# Designing a nanobody against PqqD

The starting design is a nanobody that sets all three CDR loops against PqqD, the pyrroloquinoline quinone biosynthesis peptide chaperone from Chthoniobacterales.

Target sequence, possibly one domain: MPNTEINPQSRPALAPKVRLQTDQVTGKTVLLYPEGLLQLNSTAQAVVSRCDGKISVDDILCSLGEEYEVGVETLRSDVSEIFSELHQRRLLVFNL

Starting nanobody: QVQLVESGGGLVQPGGRLRLSCAASGFTGPIYEFQWYRQSPGTERELVAAIDPLIGRTDYGDSVKGRFTISRDNAKTTVYLEMNSLKPEDTATYYCSAFRIFERYWGRGTQVTVSS

Modelled complex:
Amino acid sequence: MPNTEINPQSRPALAPKVRLQTDQVTGKTVLLYPEGLLQLNSTAQAVVSRCDGKISVDDILCSLGEEYEVGVETLRSDVSEIFSELHQRRLLVFNL
Amino acid sequence: QVQLVESGGGLVQPGGRLRLSCAASGFTGPIYEFQWYRQSPGTERELVAAIDPLIGRTDYGDSVKGRFTISRDNAKTTVYLEMNSLKPEDTATYYCSAFRIFERYWGRGTQVTVSS
């Protein structure tokens, strides 16, 4: 229970040697890591682009809500799923 | 498992209209971006339209912009492609795709033929 929840005060960042980059051949945004790459869907890309290690999960939700005119509580469940999936793959870290 | 089933394809005259449907089932809850692609023999699949599940934004390929509209129902389990002012160049197999975070799923496709 405690270890499966993302702390809303934590500051997500790309894990070491992981980069967010636009693929120049396709124009698509990808996560690059030593073993390969993953293309992100549009929502996941919007979330990950805000993962700079400097703002909290709650700040990211507010920023997304403002830009896309969506309520923060509407976003929370979906964004938490994105964080959980990328954390499990060791593509994001969550610092306090 | 996600299952995508396209319908609504057929033969239509130039200038005509068609509505494609994509029934999506087997969801286990996470975010899916829905897309329509098309492919003619001897070509690569090209993006026709996309609808973002969370932020509601739509995108269109340049060749269909202003003529095609992607939408989804309130339950977000069916995605539509409204095709207006159809041209012979729109003849292709149309594929529905679901793109969950970093995983992509494909339907089997439906044929659209625009011919006199």
């Amino acid at each position: 229970m405690p270890n499966t929840e993302i702390n809303p005060q934590s500051r997500p960042a790309l894990a070491p040697k992981v980069r967010l980059q636009t693929d120049q051949v396709t124009g698509k945004t990808v996560l690059l890591y030593p073993e390969g790459l993953l293309q992100l869907n549009s929502t996941a890309q919007a979330v990950v682009s805000r993962c700079d290690g400097k703002i909290s999960v709650d700040d990211i939700l507010c920023s997304l809500g403002e830009e896309y005119e969506v309520g923060v509580e509407t976003l929370r469940s979906d964004v938490s799923e994105i964080f959980s999936e990328l954390h499990q793959r060791r593509l994001l870290v969550f610092n306090l | 498992q996600v299952q995508l089933v396209e319908s609504g394809g057929g033969l239509v005259q130039p200038g005509g209209r068609l509505r494609l449907s994509c029934a999506a089932s087997g969801f286990t809850g996470p975010i899916y971006e829905f897309q329509w692609y098309r492919q003619s023999p001897g070509t690569e699949r090209e993006l026709v339209a996309a609808i973002d599940p969370l932020i509601g934004r739509t995108d269109y390929g340049d060749s269909v912009k202003g003529r095609f509209t992607i939408s989804r129902d309130n339950a977000k389990t069916t995605v539509y492609l409204e095709m207006n002012s159809l041209k012979p160049e729109d003849t292709a197999t149309y594929y529905c795709s679901a793109f969950r975070i970093f995983e992509r799923y494909w339907g089997r496709g439906t044929q659209v033929t625009v011919s006199s």

Numbering is sequential along each chain, and every mutation is in the nanobody. Structures and changes in binding alike are computed, not measured.

In CDR1, P30 and I31 rest on the target helix bearing D78, E81 and I82, while E33 hydrogen-bonds to target S42. In CDR2, D52 hydrogen-bonds to target T43, and L54 and I55 reach target L75 and Y68 respectively. CDR3, from F99 to F102, spans the target's L38 to N41 stretch and the helical face from E81 to R89.

Each trial modifies the working design, the best so far.

## 1. What do R100->L and R104->Q do?

The pair scores far below the starting design. In CDR3, R100 forms salt bridges with target E81 and E85, while R104 only grazes target Q39. Leucine cannot pair with those acids, a possible cause, but the variant has no reliable placement to inspect.

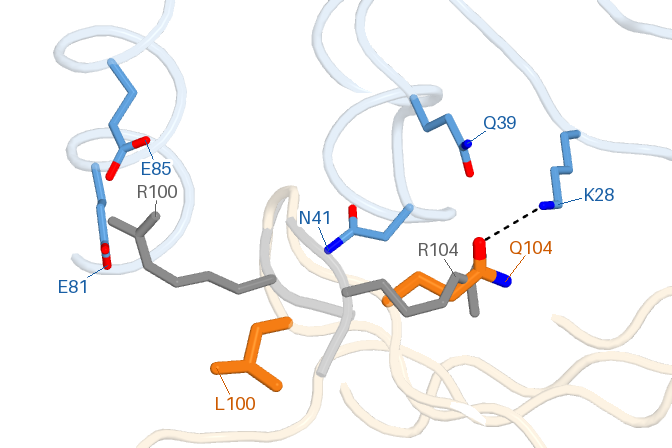
R100->L and R104->Q near target Q39, E81 and E85, with old side chains gray, new ones orange and target residues blue. In every panel, a dashed line is a polar contact in that particular model; only those that persist from model to model count as bonds in the text.

## 2. How do L54->E, F99->L and R104->Y fare?

They are predicted to be very harmful, and no dependable complex emerges. L54 in CDR2 lies against target T43, L75 and D78, so a glutamate there might be repelled by D78. The aromatic ring covering target Q39 to N41 also goes, leaving the cause uncertain.

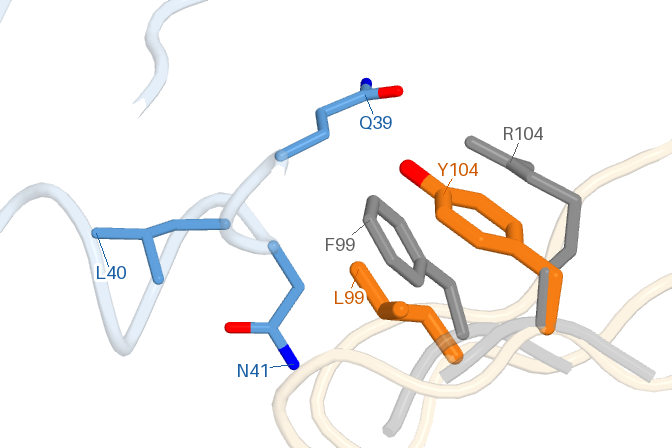
F99->L and R104->Y near target Q39, L40 and N41, overlaid on the earlier pose.

## 3. What follows from F99->L and R100->S?

These CDR3 mutations are expected to reduce affinity. L99 keeps the backbone hydrogen bond to target N41 but no longer reaches L40. S100, short and neutral, gives up the salt bridges to target E81 and E85. Either loss could matter.

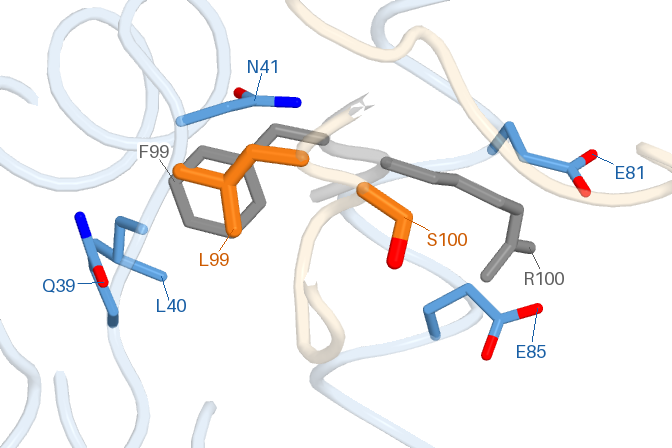
F99->L and R100->S near target L40, N41, E81 and E85.

## 4. What happens with D52->I and F99->T?

The variant scores far below the working design and cannot be placed with confidence. Isoleucine cannot make D52's hydrogen bonds to target T43, and threonine offers much less surface than F99 to target Q39, L40 and N41. Their effects cannot be separated here.

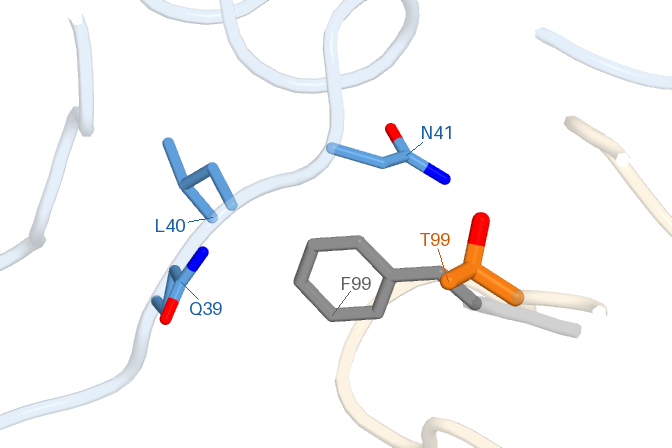
F99->T near target Q39, L40 and N41.

## 5. What about I55->H, R100->F and R104->K?

Together they are predicted to be harmful. H55 still meets target Y68, and K104 loses a marginal touch with target Q39. The clearest change is F100, which leans on target E81 but cannot replace arginine's charge pairing.

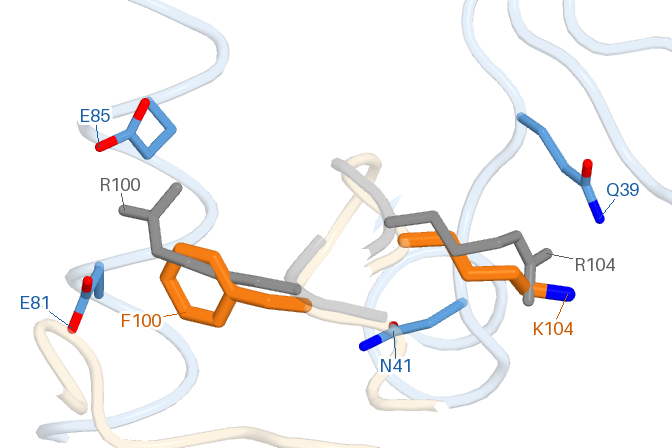
R100->F and R104->K near target Q39, E81 and E85.

## 6. How do E33->S and D52->S perform?

A large drop in affinity is expected, with no trustworthy pose. The original acids hydrogen-bond to target S42 and T43, at a helix start where exposed backbone NH groups typically welcome a carboxylate. Serines probably offer too little reach and charge.

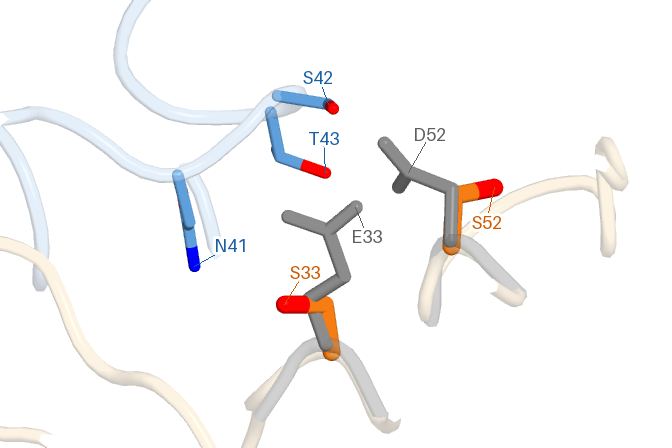
D52->S and E33->S near target N41, S42 and T43, overlaid on the earlier pose.

## 7. What do Y32->F and D52->I bring?

This pair scores far above the starting design and becomes the working design. Neither aromatic at CDR1 position 32 holds a lasting contact. I52 rests against target S42, and E33 takes over hydrogen bonding to target T43.

One carboxylate may suit this helix start better than two crowded together, though neither mutation is isolated. Since trial 4 also contains I52, suspicion there shifts toward T99.

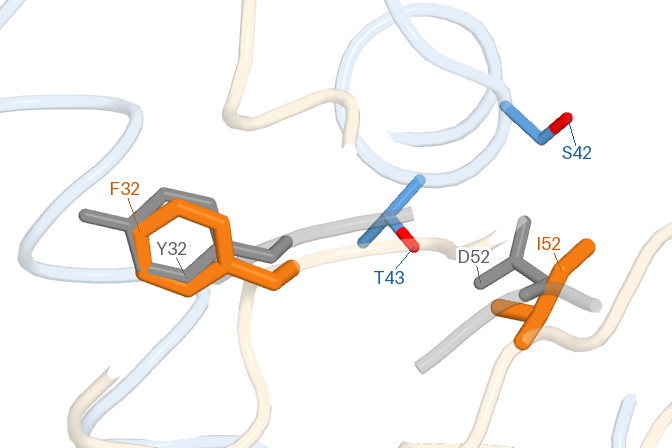
D52->I and Y32->F near target S42 and T43.

## 8. What comes of P30->K and F99->W?

They are expected to reduce affinity. K30 adds a salt bridge to target D78, while W99 covers the same target residues as phenylalanine but loses the backbone hydrogen bond to N41. CDR1 also rearranges, with F32 replacing I31 against target D78 and I82. The losses may outweigh the new charge pair.

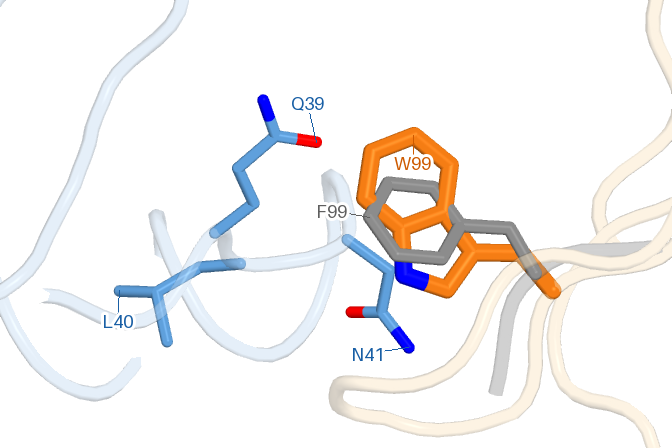
F99->W near target Q39, L40 and N41.

## 9. How do E33->D and F102->E fare?

The prediction is strongly harmful, and no credible complex forms. Aspartate keeps the charge but may fall short of target S42 and T43. Glutamate replaces the CDR3 ring lying against target L38, E85 and R89, and could be repelled by E85.

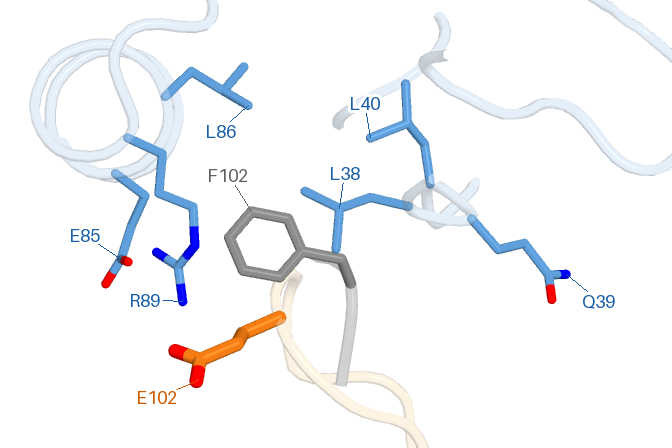
F102->E near target L38, E85, L86 and R89, overlaid on the earlier pose.

## 10. What is the effect of I31->M and L54->Y?

The variant scores below the working design. M31 preserves isoleucine's contacts, and Y54 adds contact with target Y68 and T74 plus a hydrogen bond to D78. However, E33 loses a hydrogen bond to target T43, and I55 leaves target V70. The bulky ring may unsettle its neighbours.

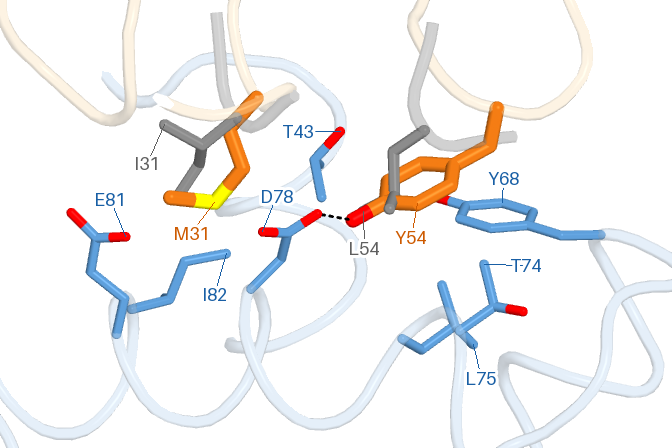
L54->Y and I31->M near target Y68, T74, D78 and I82.

## 11. What happens with P30->K and R100->G?

The combination is predicted to be harmless but no help, so the working design stays. K30 forms salt bridges with target D78 and E81. G100 loses arginine's bridges to E81 and E85, though its backbone bonds to target N41. One positive charge may be compensating for the other.

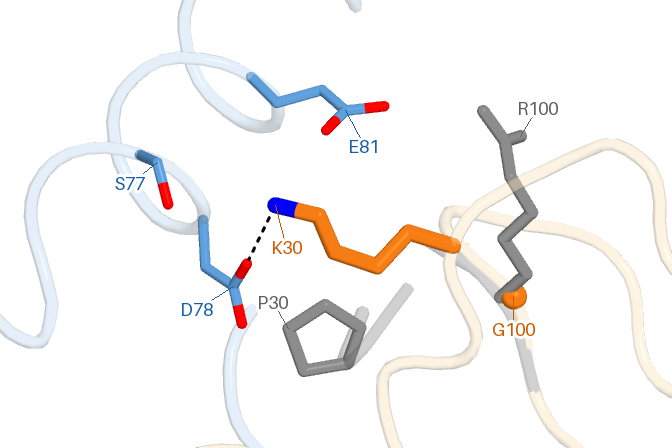
P30->K and R100->G near target S77, D78 and E81, with the old binder overlaid on the new pose.

## 12. What do P30->K, F99->W and R104->Q do?

They are expected to enhance affinity, and all three enter the working design. K30 pairs with target D78 and E81, W99 covers target Q39 to N41, and F32 takes I31's place against the acidic helix.

Only Q104 distinguishes this variant from trial 8, so it makes the difference in this setting. Like arginine, it merely brushes target Q39, and its contacts do not explain the gain.

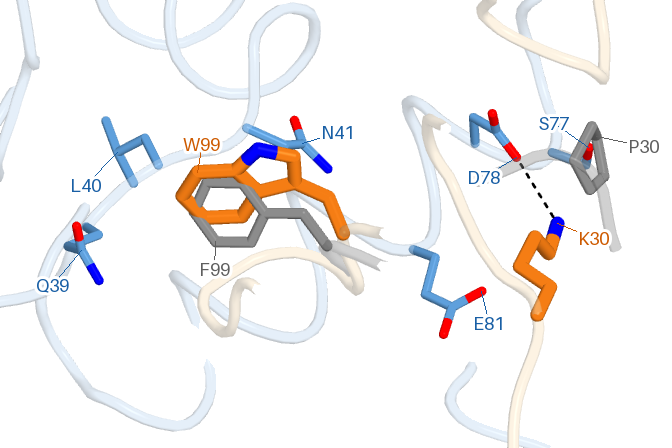
F99->W and P30->K near target L40, N41, D78 and E81.

## 13. How do E33->R and R57->Y perform?

They score far below the working design. R33 loses glutamate's hydrogen bonds to target S42, plausibly because a long, positive side chain suits a helix start poorly. In CDR2, Y57 fails to keep arginine's contact with target Y68.

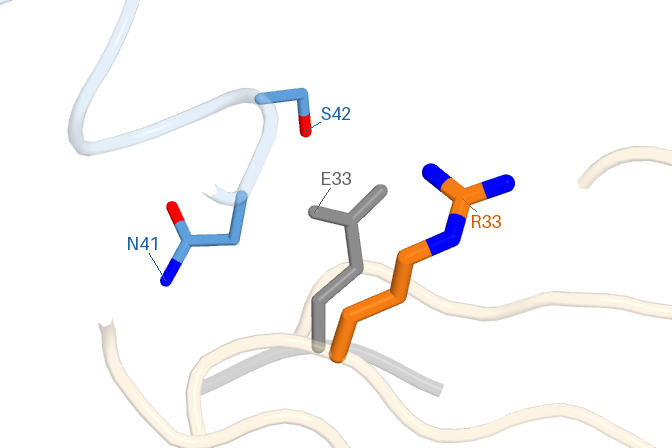
E33->R near target N41 and S42.

## 14. What about I52->T and L54->F?

This CDR2 pair is predicted to be harmful. T52, like isoleucine, only skims target S42 and T43. F54 keeps contact with target D78 but loses L75, and I55 comes away from target T74 and L75. As in trial 10, a ring at 54 may displace its neighbour.

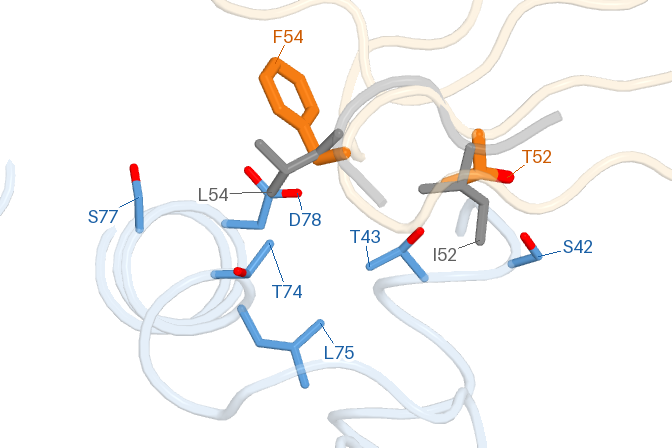
L54->F and I52->T near target S42, T43, L75 and D78.

## 15. What follows from K30->F, R57->T and I101->S?

Affinity is expected to fall sharply. F30 forfeits the salt bridges to target D78 and E81, and T57 hardly reaches target Y68. S101 hydrogen-bonds to target E81 but gives up isoleucine's snug fit against I82 and E85. All three loops lose something, so blame cannot be assigned.

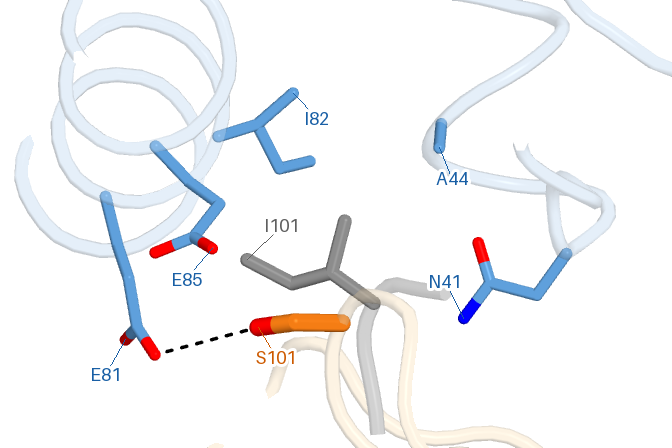
I101->S near target N41, E81, I82 and E85.

## 16. What comes of K30->L, I52->D and I55->E?

The variant scores far below the working design, and the nanobody sits differently. L30 trades the salt bridges for backbone hydrogen bonds to target T43 and D78, while D52 bonds to target S42. E55 loses contact with target V70, T74 and L75 and approaches target E67, where repulsion is likely.

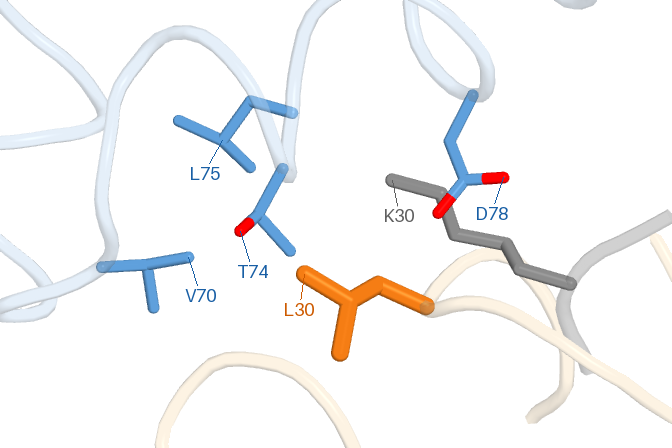
K30->L near target T74, L75 and D78, with the old binder overlaid on the new pose.

## 17. How do I55->N and R100->L fare?

The model predicts them to be harmful. N55 hydrogen-bonds to the backbone of target Y68 but abandons V70, T74 and L75, while L100 loses the salt bridge to target E81. The new bond apparently cannot repay the lost nonpolar contact and charge pairing.

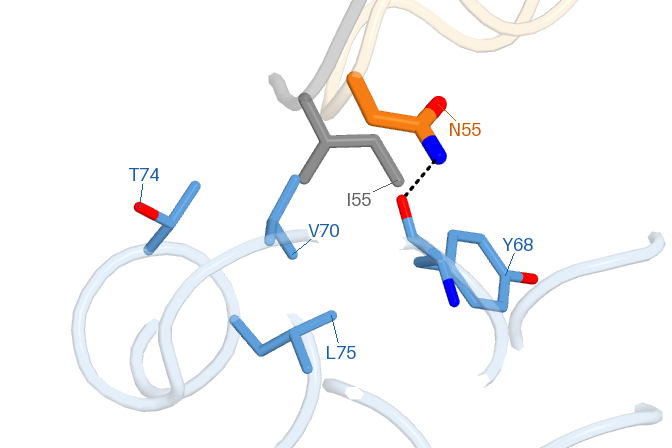
I55->N near target Y68, V70, T74 and L75.

## 18. What is the effect of P53->L and L54->S?

The pair scores above the working design and replaces it. S54 exchanges leucine's contact with target L75 and D78 for a hydrogen bond to D78, and I52 now reaches target Y68. Position 53 stays off the interface, but removing proline may relax CDR2, so serine cannot take sole credit.

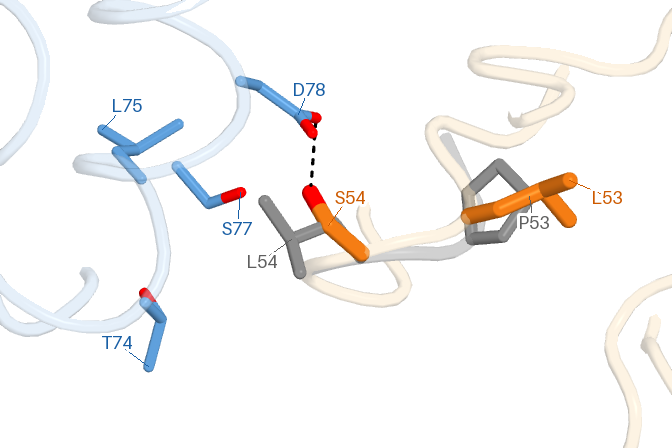
L54->S and P53->L near target T74, L75, S77 and D78.

## What this target wants

The best design comes from trial 18 and scores far above the start, with a confidently predicted interface. It carries P30->K, Y32->F, D52->I, P53->L, L54->S, F99->W and R104->Q.

Final nanobody: QVQLVESGGGLVQPGGRLRLSCAASGFTGKIFEFQWYRQSPGTERELVAAIILSIGRTDYGDSVKGRFTISRDNAKTTVYLEMNSLKPEDTATYYCSAWRIFEQYWGRGTQVTVSS

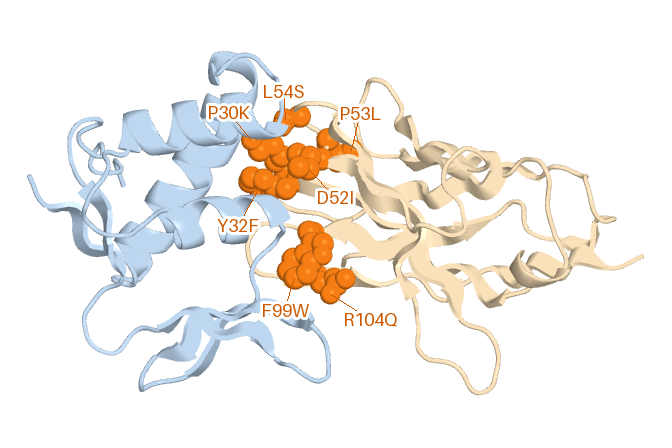
The final complex, with the target pale blue, the binder pale orange and side chains that differ from the start as orange spheres.

The predictions favor positive charge facing the target's acidic helix: K30 against D78 and E81, and R100 against E81, with F32 lying alongside. At the helix start formed by target S42 and T43, they favor E33 as the hydrogen-bonding partner, with a nonpolar I52 nearby.

In CDR2, the favored arrangement has a small polar S54, alongside L53, bonding to target D78. Hydrophobic I55 covers target Y68, V70, T74 and L75, and R57 also meets Y68.

In CDR3, the predictions favor an aromatic at 99 over target Q39 to N41, with tryptophan helping only in a combination that includes Q104. Hydrophobic I101 and F102 cover target I82, L38 and L86, while the loop's backbone bonds to N41.

The predictions disfavor variants that replace E33, shrink 99 or 101, put rings at 54, or bring acids to 54, 55 or 102. Because these mutations come in combinations, each preference remains an inference.